Substitutions in a nanobody against Corynebacterium HypC/HupF

The target is the hydrogenase assembly chaperone HypC/HupF from Corynebacterium: MCFGVPGKIIEVTAGPLPTGRVQYNAIASEPVKECSLMYLPEAEVGDYVLVQNKIAVTLMNEDEATECIEELRKNNLLDELPN

The starting nanobody is: QVQLQESGGGLVMTGGSLRLSCAVSGRSSGRYFMAWFRQAPGKEREFVSGMSRNGSRTYSADSVKDRFTISRDKTKNTVYLQMNSLKPEDTAVYYCAAASRYTAGLGYLEEQYDYWGQGTQVTVSS

Backbone model:
């Protein structure tokens, strides 16, 4: 069960407090939001994440993210963005 | 879909060493969080050691952290558990587990892992 819209990491800024820019391609405007990667420092460009309170908490493969997005679309739940 | 096959189990004397292998087949990209669990007779299955997808971060139960090392060979799509200074209490069936989705801080929980091998027996004699 997916607890939010997965977003694709399109940019990573490395360092002691790593951050990522995340693009939400499943949403029509394809918004980009910044998040902390402090708990998922292994995340790379191309990975998908779930973000809560601007912190990436769940990392998933593209296949898993695709399944999650399709599940949300079928249930009409793609209208909310994470913080 | 991913399939996991453990190997390398067997009988070993106290103080000895053993290396378990987990062959990962299916999707060749290898984007899975991996862990080893074990189940001793009459006990619940417990977390042993786990690693992030790229191998840069590893986690081990306190009872084994100075003796067991998890590692990965990216070219062979294989995960290892090197077990040193083995004790009779390490006797158990050892299971390899994989997750395509990983929530930070929950890597020690069985529920994080979607795919499991059949297990390999490790017996440590006195």
């Amino acid at each position: 069960m997916c607890f939010g819209v997965p977003g694709k990491i399109i940019e990573v800024t490395a360092g002691p407090l790593p951050t990522g820019r995340v693009q939400y391609n499943a949403i029509a405007s394809e918004p980009v939001k910044e998040c902390s990667l402090m708990y998922l420092p292994e995340a790379e460009v191309g990975d998908y994440v779930l973000v809560q309170n601007k912190i990436a908490v769940t990392l998933m493969n593209e296949d898993e993210a695709t399944e999650c997005i399709e599940e949300l679309r079928k249930n009409n739940l793609l209208d909310e963005l994470p913080n | 879909q991913v399939q996991l096959q453990e190997s390398g189990g067997g009988l070993v004397m106290t103080g000895g060493s053993l290396r378990l292998s987990c062959a990962v087949s299916g999707r060749s990209s290898g984007r899975y969080f991996m862990a080893w669990f074990r189940q001793a007779p009459g006990k619940e299955r417990e977390f042993v050691s786990g690693m992030s997808r790229n191998g840069s971060r590893t986690y081990s139960a306190d009872s084994v952290k100075d003796r067991f090392t998890i590692s990965r060979d990216k070219t062979k799509n294989t995960v290892y558990l090197q077990m040193n200074s083995l004790k009779p209490e390490d006797t158990a069936v050892y299971y390899c587990a994989a997750a395509s989705r990983y929530t930070a801080g929950l890597g020690y929980l069985e529920e994080q892992y979607d795919y499991w091998g059949q297990g390999t027996q490790v017996t440590v004699s006195s």

Every structure and binding outcome here comes from computational prediction, not measurement. Numbering runs sequentially along each chain and follows no antibody scheme.

The site centres on a target strand, Val57 to Met60. The binder's CDR3 lies along it, with Tyr102 and Ala104 making backbone hydrogen bonds to Leu59 and Val57, and Thr103 hydrogen-bonding to Thr58. The target loop from Tyr39 to Glu42 meets the binder's Ala104, Tyr102, Arg57 and Ser52. The rest is largely acidic: target Asp47 pairs with binder Arg31 and Arg53, while on a target helix Asp63 pairs with Arg27, and Glu64 with Arg101 and Ser100.

We begin with isoleucine in place of Ser52 and serine in place of Ala104. Predicted affinity worsens sharply. Ser52, in CDR2, rested against target Glu42, and Ala104 against Tyr39, but the variant cannot be placed reliably, so it has no contacts to compare. A greasy group beside a carboxylate and a hydroxyl on a hydrophobic surface are both plausible liabilities.

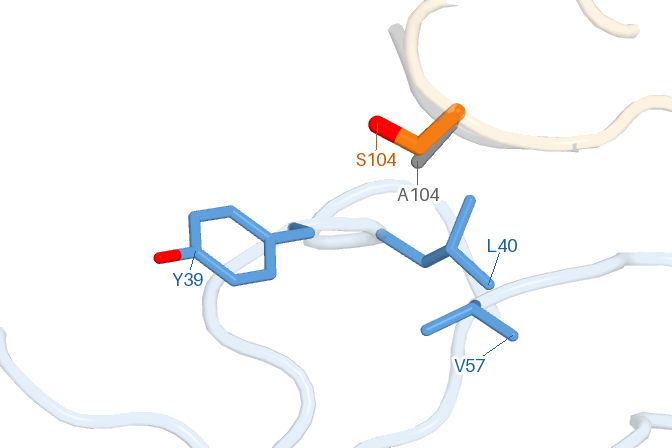
Serine in place of Ala104 near target Tyr39, Leu40 and Val57, with the old side chain gray, the new one orange and target residues blue. Dashes in these pictures mark polar contacts in a single prediction; a bond that most other predictions lack is treated as absent in the text.

Again from the starting design, tryptophan in place of Tyr102 with alanine in place of Thr103 is expected to weaken the complex greatly. No dependable binding mode emerges. Alanine lacks the hydroxyl that threonine can offer target Thr58, and the larger indole may fit poorly where tyrosine lay on Leu40.

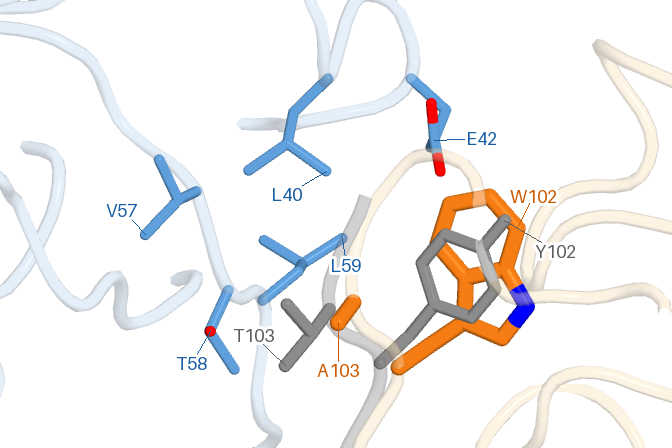
Tryptophan in place of Tyr102 and alanine in place of Thr103, near target Leu40, Thr58 and Leu59.

The next step tests alanine in place of Ser52 and tyrosine in place of Asn54, which badly hurts modelled binding. Ser52 lay against target Glu42, and Asn54 grazed Glu42 and Glu44. This acidic patch may prefer small polar neighbours, though the variant's position is too uncertain to tell.

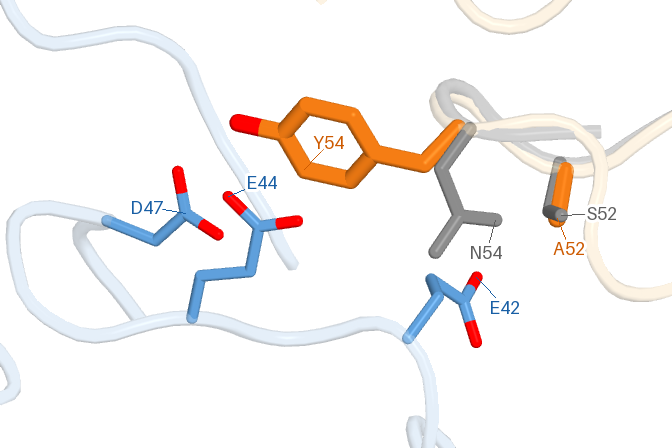
Alanine in place of Ser52 and tyrosine in place of Asn54, overlaid on the earlier pose near target Glu42, Glu44 and Asp47.

With isoleucine in place of Arg27, tyrosine in place of Arg53 and arginine in place of Tyr102, predicted affinity goes down steeply. The variant finds no convincing pose. It gives up the charges that paired with target Asp63 and Asp47 and puts a charge where a ring covered Leu40, any of which could be costly.

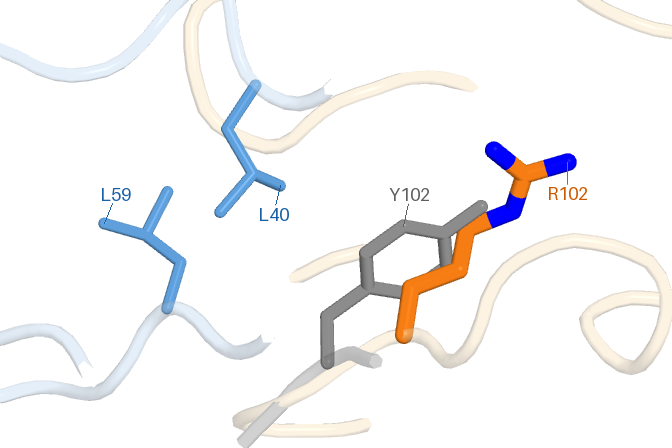
Arginine in place of Tyr102, overlaid on the earlier pose near target Leu40 and Leu59.

As a result of valine in place of Ala104 and asparagine in place of Asp114, computed affinity increases, and this design becomes the current lead. Valine keeps the backbone bond to target Val57 and extends the packing from Tyr39 to Leu40 and Val57, apparently filling hydrophobic space that alanine left open. Asn114 sheds a negative charge and now brushes target Glu64, so it may contribute too.

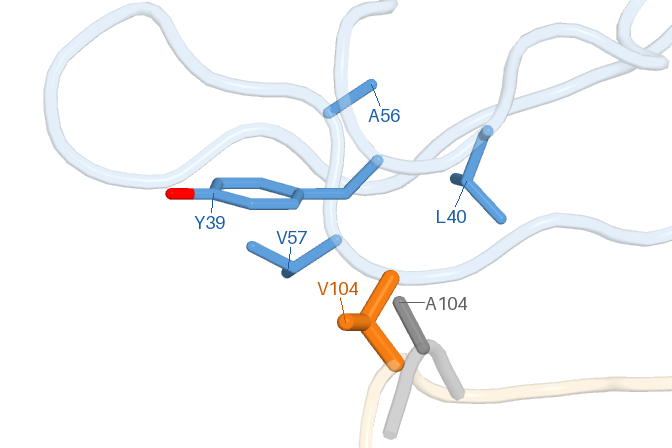
Valine in place of Ala104, among target Tyr39, Leu40, Ala56 and Val57.

With asparagine in place of Ser28 and serine in place of Glu111, the binder is predicted to bind less tightly, and neither is kept. Asn28, in CDR1, gains a hydrogen bond to target Asp63 that serine lacked, and binder Arg31 regains its salt bridge to Asp47, but Tyr102 comes off target Leu40. Position 111 has no lasting contact either way, so any effect there is probably indirect.

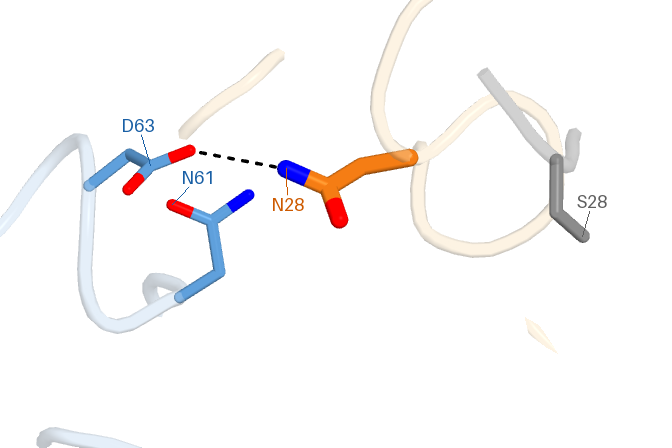
Asparagine in place of Ser28 near target Asn61 and Asp63, with the old binder overlaid on the new pose.

Next come asparagine in place of Ser28, asparagine in place of Tyr32 and aspartate in place of Asn54. Predicted affinity improves, and all three are carried forward. Asn28 again bonds to target Asp63 and Arg31 to Asp47, this time without the loss at Leu40. Position 32 stays off the target and 54 still only skims Glu42. Since Asn28 appears in both a loss and a gain, the accompanying substitutions seem to matter.

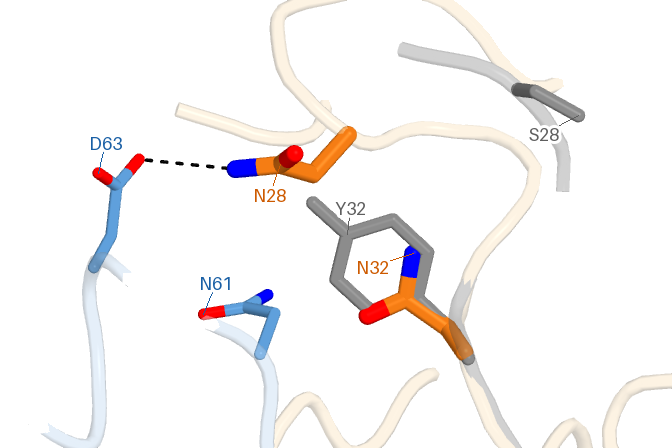
Asparagines in place of Ser28 and Tyr32, shown with target Asn61 and Asp63, the old binder overlaid on the new pose.

Lysine in place of Arg31 with methionine in place of Gln112 is expected to strengthen the complex, and both join the current lead. The contacts do not explain this. The salt bridge from Arg31 to target Asp47 gives way to a glancing contact with Asn61, and position 112 stays clear of the target. That bridge seems dispensable, perhaps because binder Arg53 also serves Asp47.

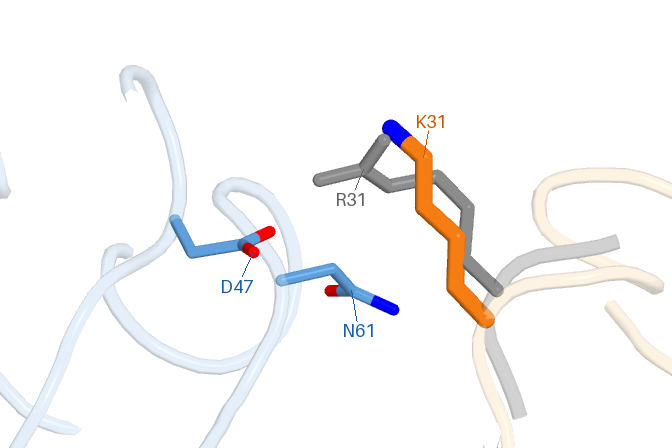
Lysine in place of Arg31, near target Asp47 and Asn61.

The following step tests isoleucine in place of Arg101 and leucine in place of Tyr102, which severely hurts predicted binding. Isoleucine lies against target Met60 and Glu64 but cannot replace the salt bridge to Glu64. Leucine keeps the backbone bond to Leu59 yet loses the packing on Leu40. Backbone pairing alone seems not to be enough here.

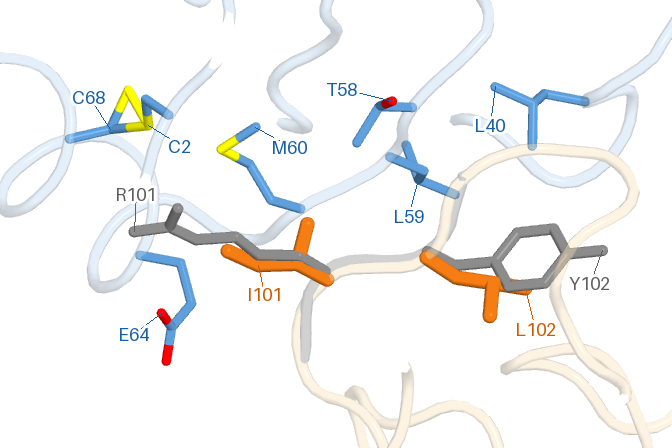
Isoleucine in place of Arg101 and leucine in place of Tyr102, near target Leu40, Leu59, Met60 and Glu64.

With tyrosine in place of Arg27 and methionine in place of Arg53, computed affinity falls a long way. The new side chains still touch target Asp63 and Leu59 respectively, but the arginines' salt bridges to Asp63 and Asp47 are gone, as is the packing of position 53 against Glu42. Binder Lys31 picks up Asp47 without rescuing the design, suggesting that it matters where the positive charge sits.

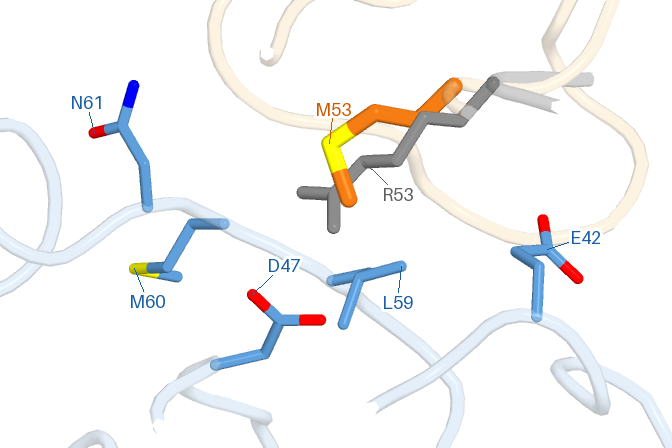
Methionine in place of Arg53, near target Glu42, Asp47 and Leu59.

As a result of glutamine in place of Lys31 and tryptophan in place of Arg57, predicted affinity decreases sharply. Glutamine grazes target Asn61 much as lysine did, whereas tryptophan loses arginine's contact with Pro41 and finds no other. The binder shifts, and its Ser100 stops packing against target Glu64. The bulky ring in CDR2 looks the likelier cause.

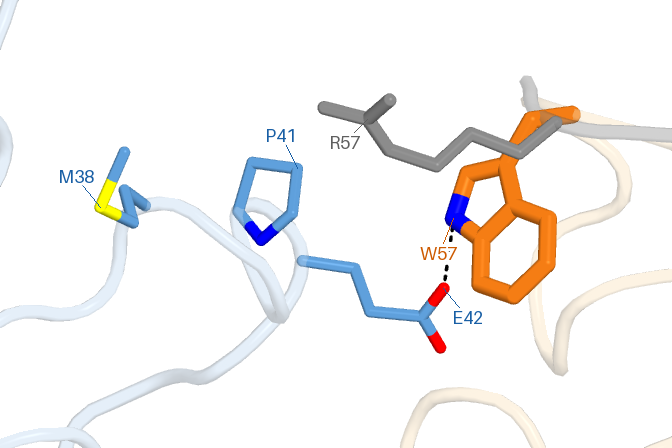
Tryptophan in place of Arg57, shown with target Met38, Pro41 and Glu42.

With arginine in place of Ser100 and phenylalanine in place of Arg101, the binder is modelled as binding far less tightly. The contacts would not tell you so: Arg100 trades serine's hydrogen bond for salt bridges to target Glu64 and Glu67, Phe101 lies against Thr58, Met60 and Glu64, and binder Phe33 reaches Leu59. Perhaps a bridge from position 100 cannot stand in for the one lost at 101.

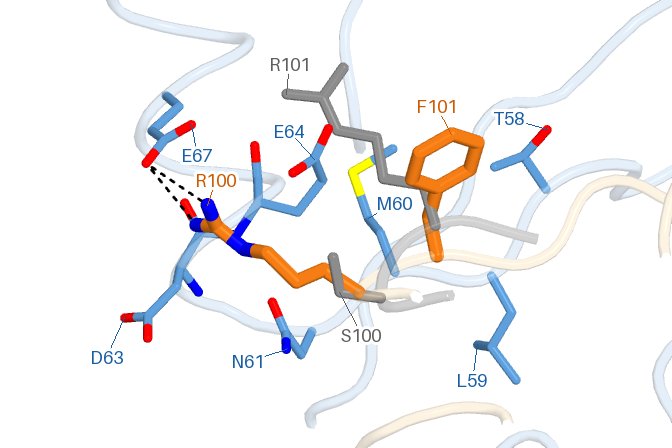
Arginine in place of Ser100 and phenylalanine in place of Arg101, near target Thr58, Met60, Glu64 and Glu67.

Then come serine in place of Arg27 and isoleucine in place of Val104. Predicted affinity worsens. Isoleucine reproduces valine's contacts with target Tyr39, Leu40 and Val57, and binder Phe33 gains Leu59, but serine no longer reaches Asp63. The missing salt bridge is the simpler explanation.

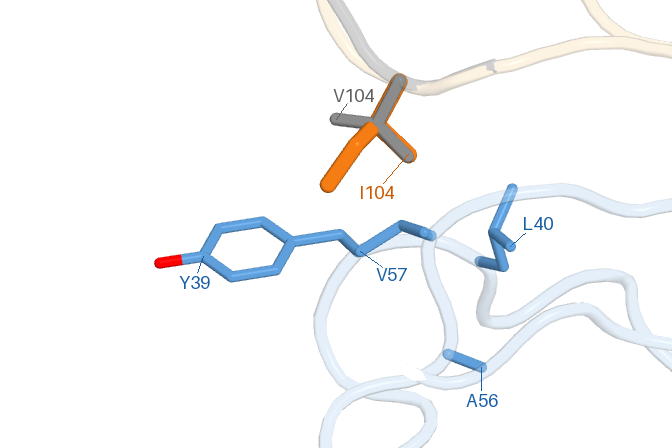
Isoleucine in place of Val104, among target Tyr39, Leu40, Ala56 and Val57.

Threonine in place of Ser52 with glutamate in place of Gly107 is expected to strengthen the complex, and the pair enters the current lead. Threonine settles against target Glu42, which serine by now only brushed, so its extra methyl may add packing while the hydroxyl is preserved. Glu107 makes no steady contact but could influence the shape of CDR3. Binder Val104 loses its packing against target Val57, and binder Arg57 leaves Pro41; in this design it engages Glu42 and the Tyr39 backbone.

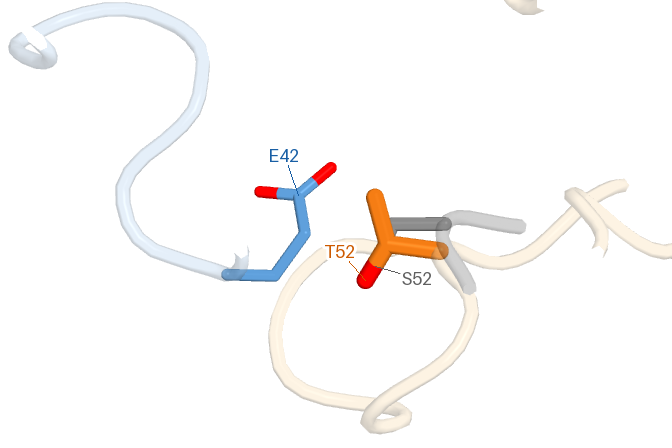
Threonine in place of Ser52, beside target Glu42.

Another step tests serine in place of Thr52 and isoleucine in place of Thr103, which greatly hurts computed binding. Position 52 slackens against target Glu42, and isoleucine loses the hydrogen bond to Thr58, merely skimming the strand. Packing returns at target Pro41 and Val57 without compensating. Since earlier leads tolerated Ser52, I suspect the lost hydroxyl at 103.

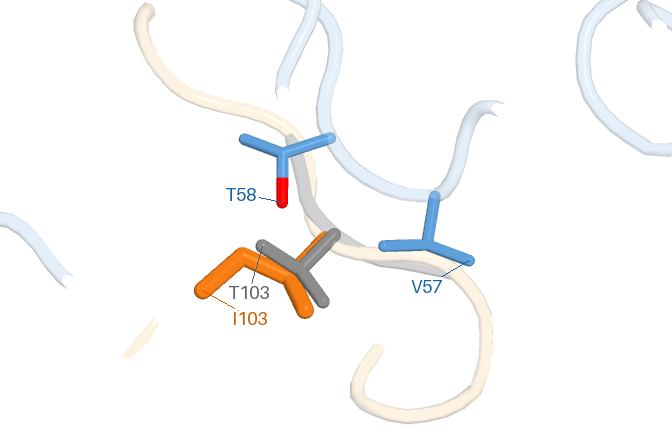
Isoleucine in place of Thr103, near target Val57 and Thr58.

With threonine in place of Arg57 and tyrosine in place of Asn114, predicted affinity drops steeply. Threonine, short and neutral, makes neither the salt bridge to target Glu42 nor the hydrogen bond to the Tyr39 backbone, which probably accounts for much of the loss. Tyr114 also gives up a faint contact with Glu64, and binder Asn28 comes off Asn61, although Val104 regains its packing against target Val57.

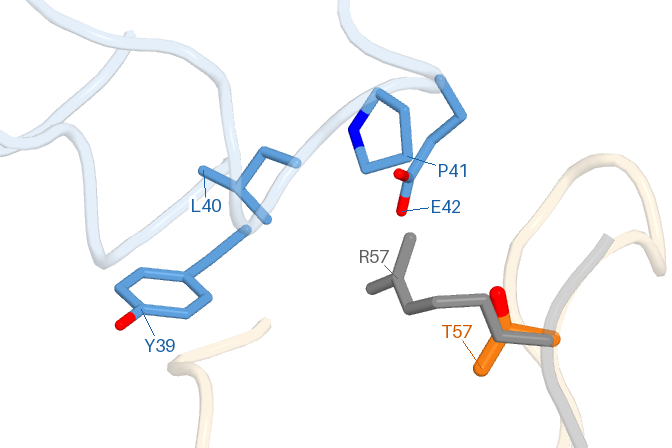
Threonine in place of Arg57, shown with target Tyr39, Leu40, Pro41 and Glu42.

As a result of tryptophan in place of Tyr102 and isoleucine in place of Asn114, modelled affinity decreases greatly. Tryptophan keeps tyrosine's contacts with target Leu40 and Leu59, while isoleucine loses the light touch on Glu64. Packing is lost between binder Asn28 and target Asn61 and between Ser100 and Glu64, and regained at target Pro41 and Val57. Either substitution may be unsettling the helix side of the site.

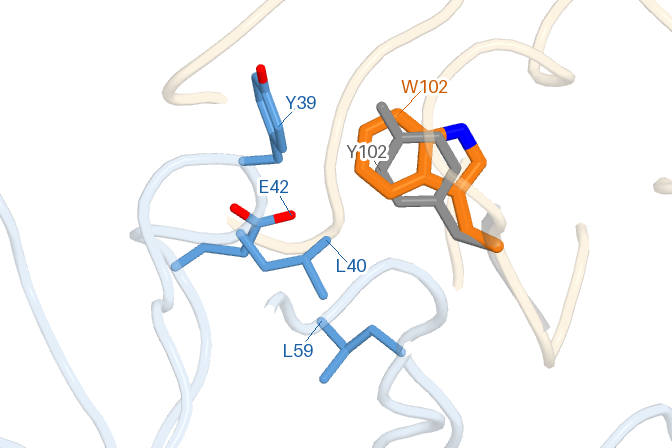
Tryptophan in place of Tyr102, near target Tyr39, Leu40, Glu42 and Leu59.

With valine in place of Arg53 and leucine in place of Arg101, the binder is predicted to bind much less tightly. It can no longer be placed with any certainty. The arginines paired with target Asp47 and Glu64, and hydrophobic replacements presumably leave those acids poorly satisfied.

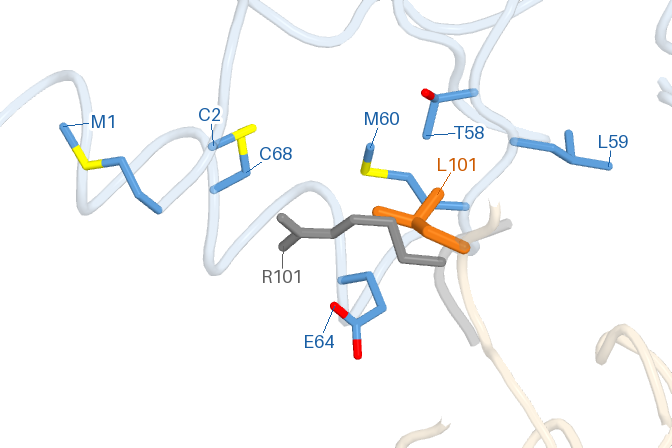
Leucine in place of Arg101, overlaid on the earlier pose near target Met1, Met60 and Glu64.

The best design overall is the one that gained Thr52 and Glu107. It also carries Asn28, Lys31, Asn32, Asp54, Val104, Met112 and Asn114, has a confidently modelled interface, and is predicted to bind far better than the start.

Its sequence is: QVQLQESGGGLVMTGGSLRLSCAVSGRNSGKNFMAWFRQAPGKEREFVSGMTRDGSRTYSADSVKDRFTISRDKTKNTVYLQMNSLKPEDTAVYYCAAASRYTVGLEYLEEMYNYWGQGTQVTVSS

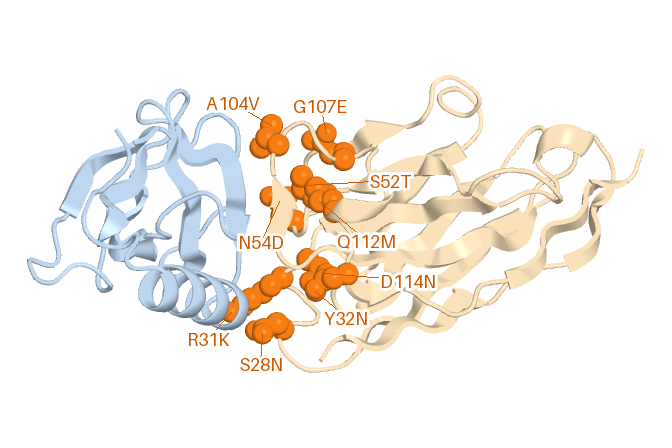
The whole final complex, with the target pale blue, the binder pale orange and side chains that differ from the start as orange spheres.

Because substitutions always came in groups, the preferences of single positions are inferences. The predictions favor a CDR3 paired with the target strand, with tyrosine at 102 over Leu40, threonine at 103 bonding to Thr58, and a compact hydrophobe such as valine at 104 against Tyr39 and Leu40. Around it they favor arginines at binder positions 27, 53, 57 and 101, facing target Asp63, Asp47, Glu42 and Glu64 respectively. Small polar binder residues complete the interface, with Asn28 at Asp63, Thr52 and Asp54 at Glu42, and Ser100 at Glu64.

The predictions argue against exchanging those arginines for neutral side chains, even ones that pack well, whereas position 31 accepts lysine. They also disfavor designs that remove the hydroxyl at 52 or 103, or that put leucine, arginine or tryptophan in place of Tyr102.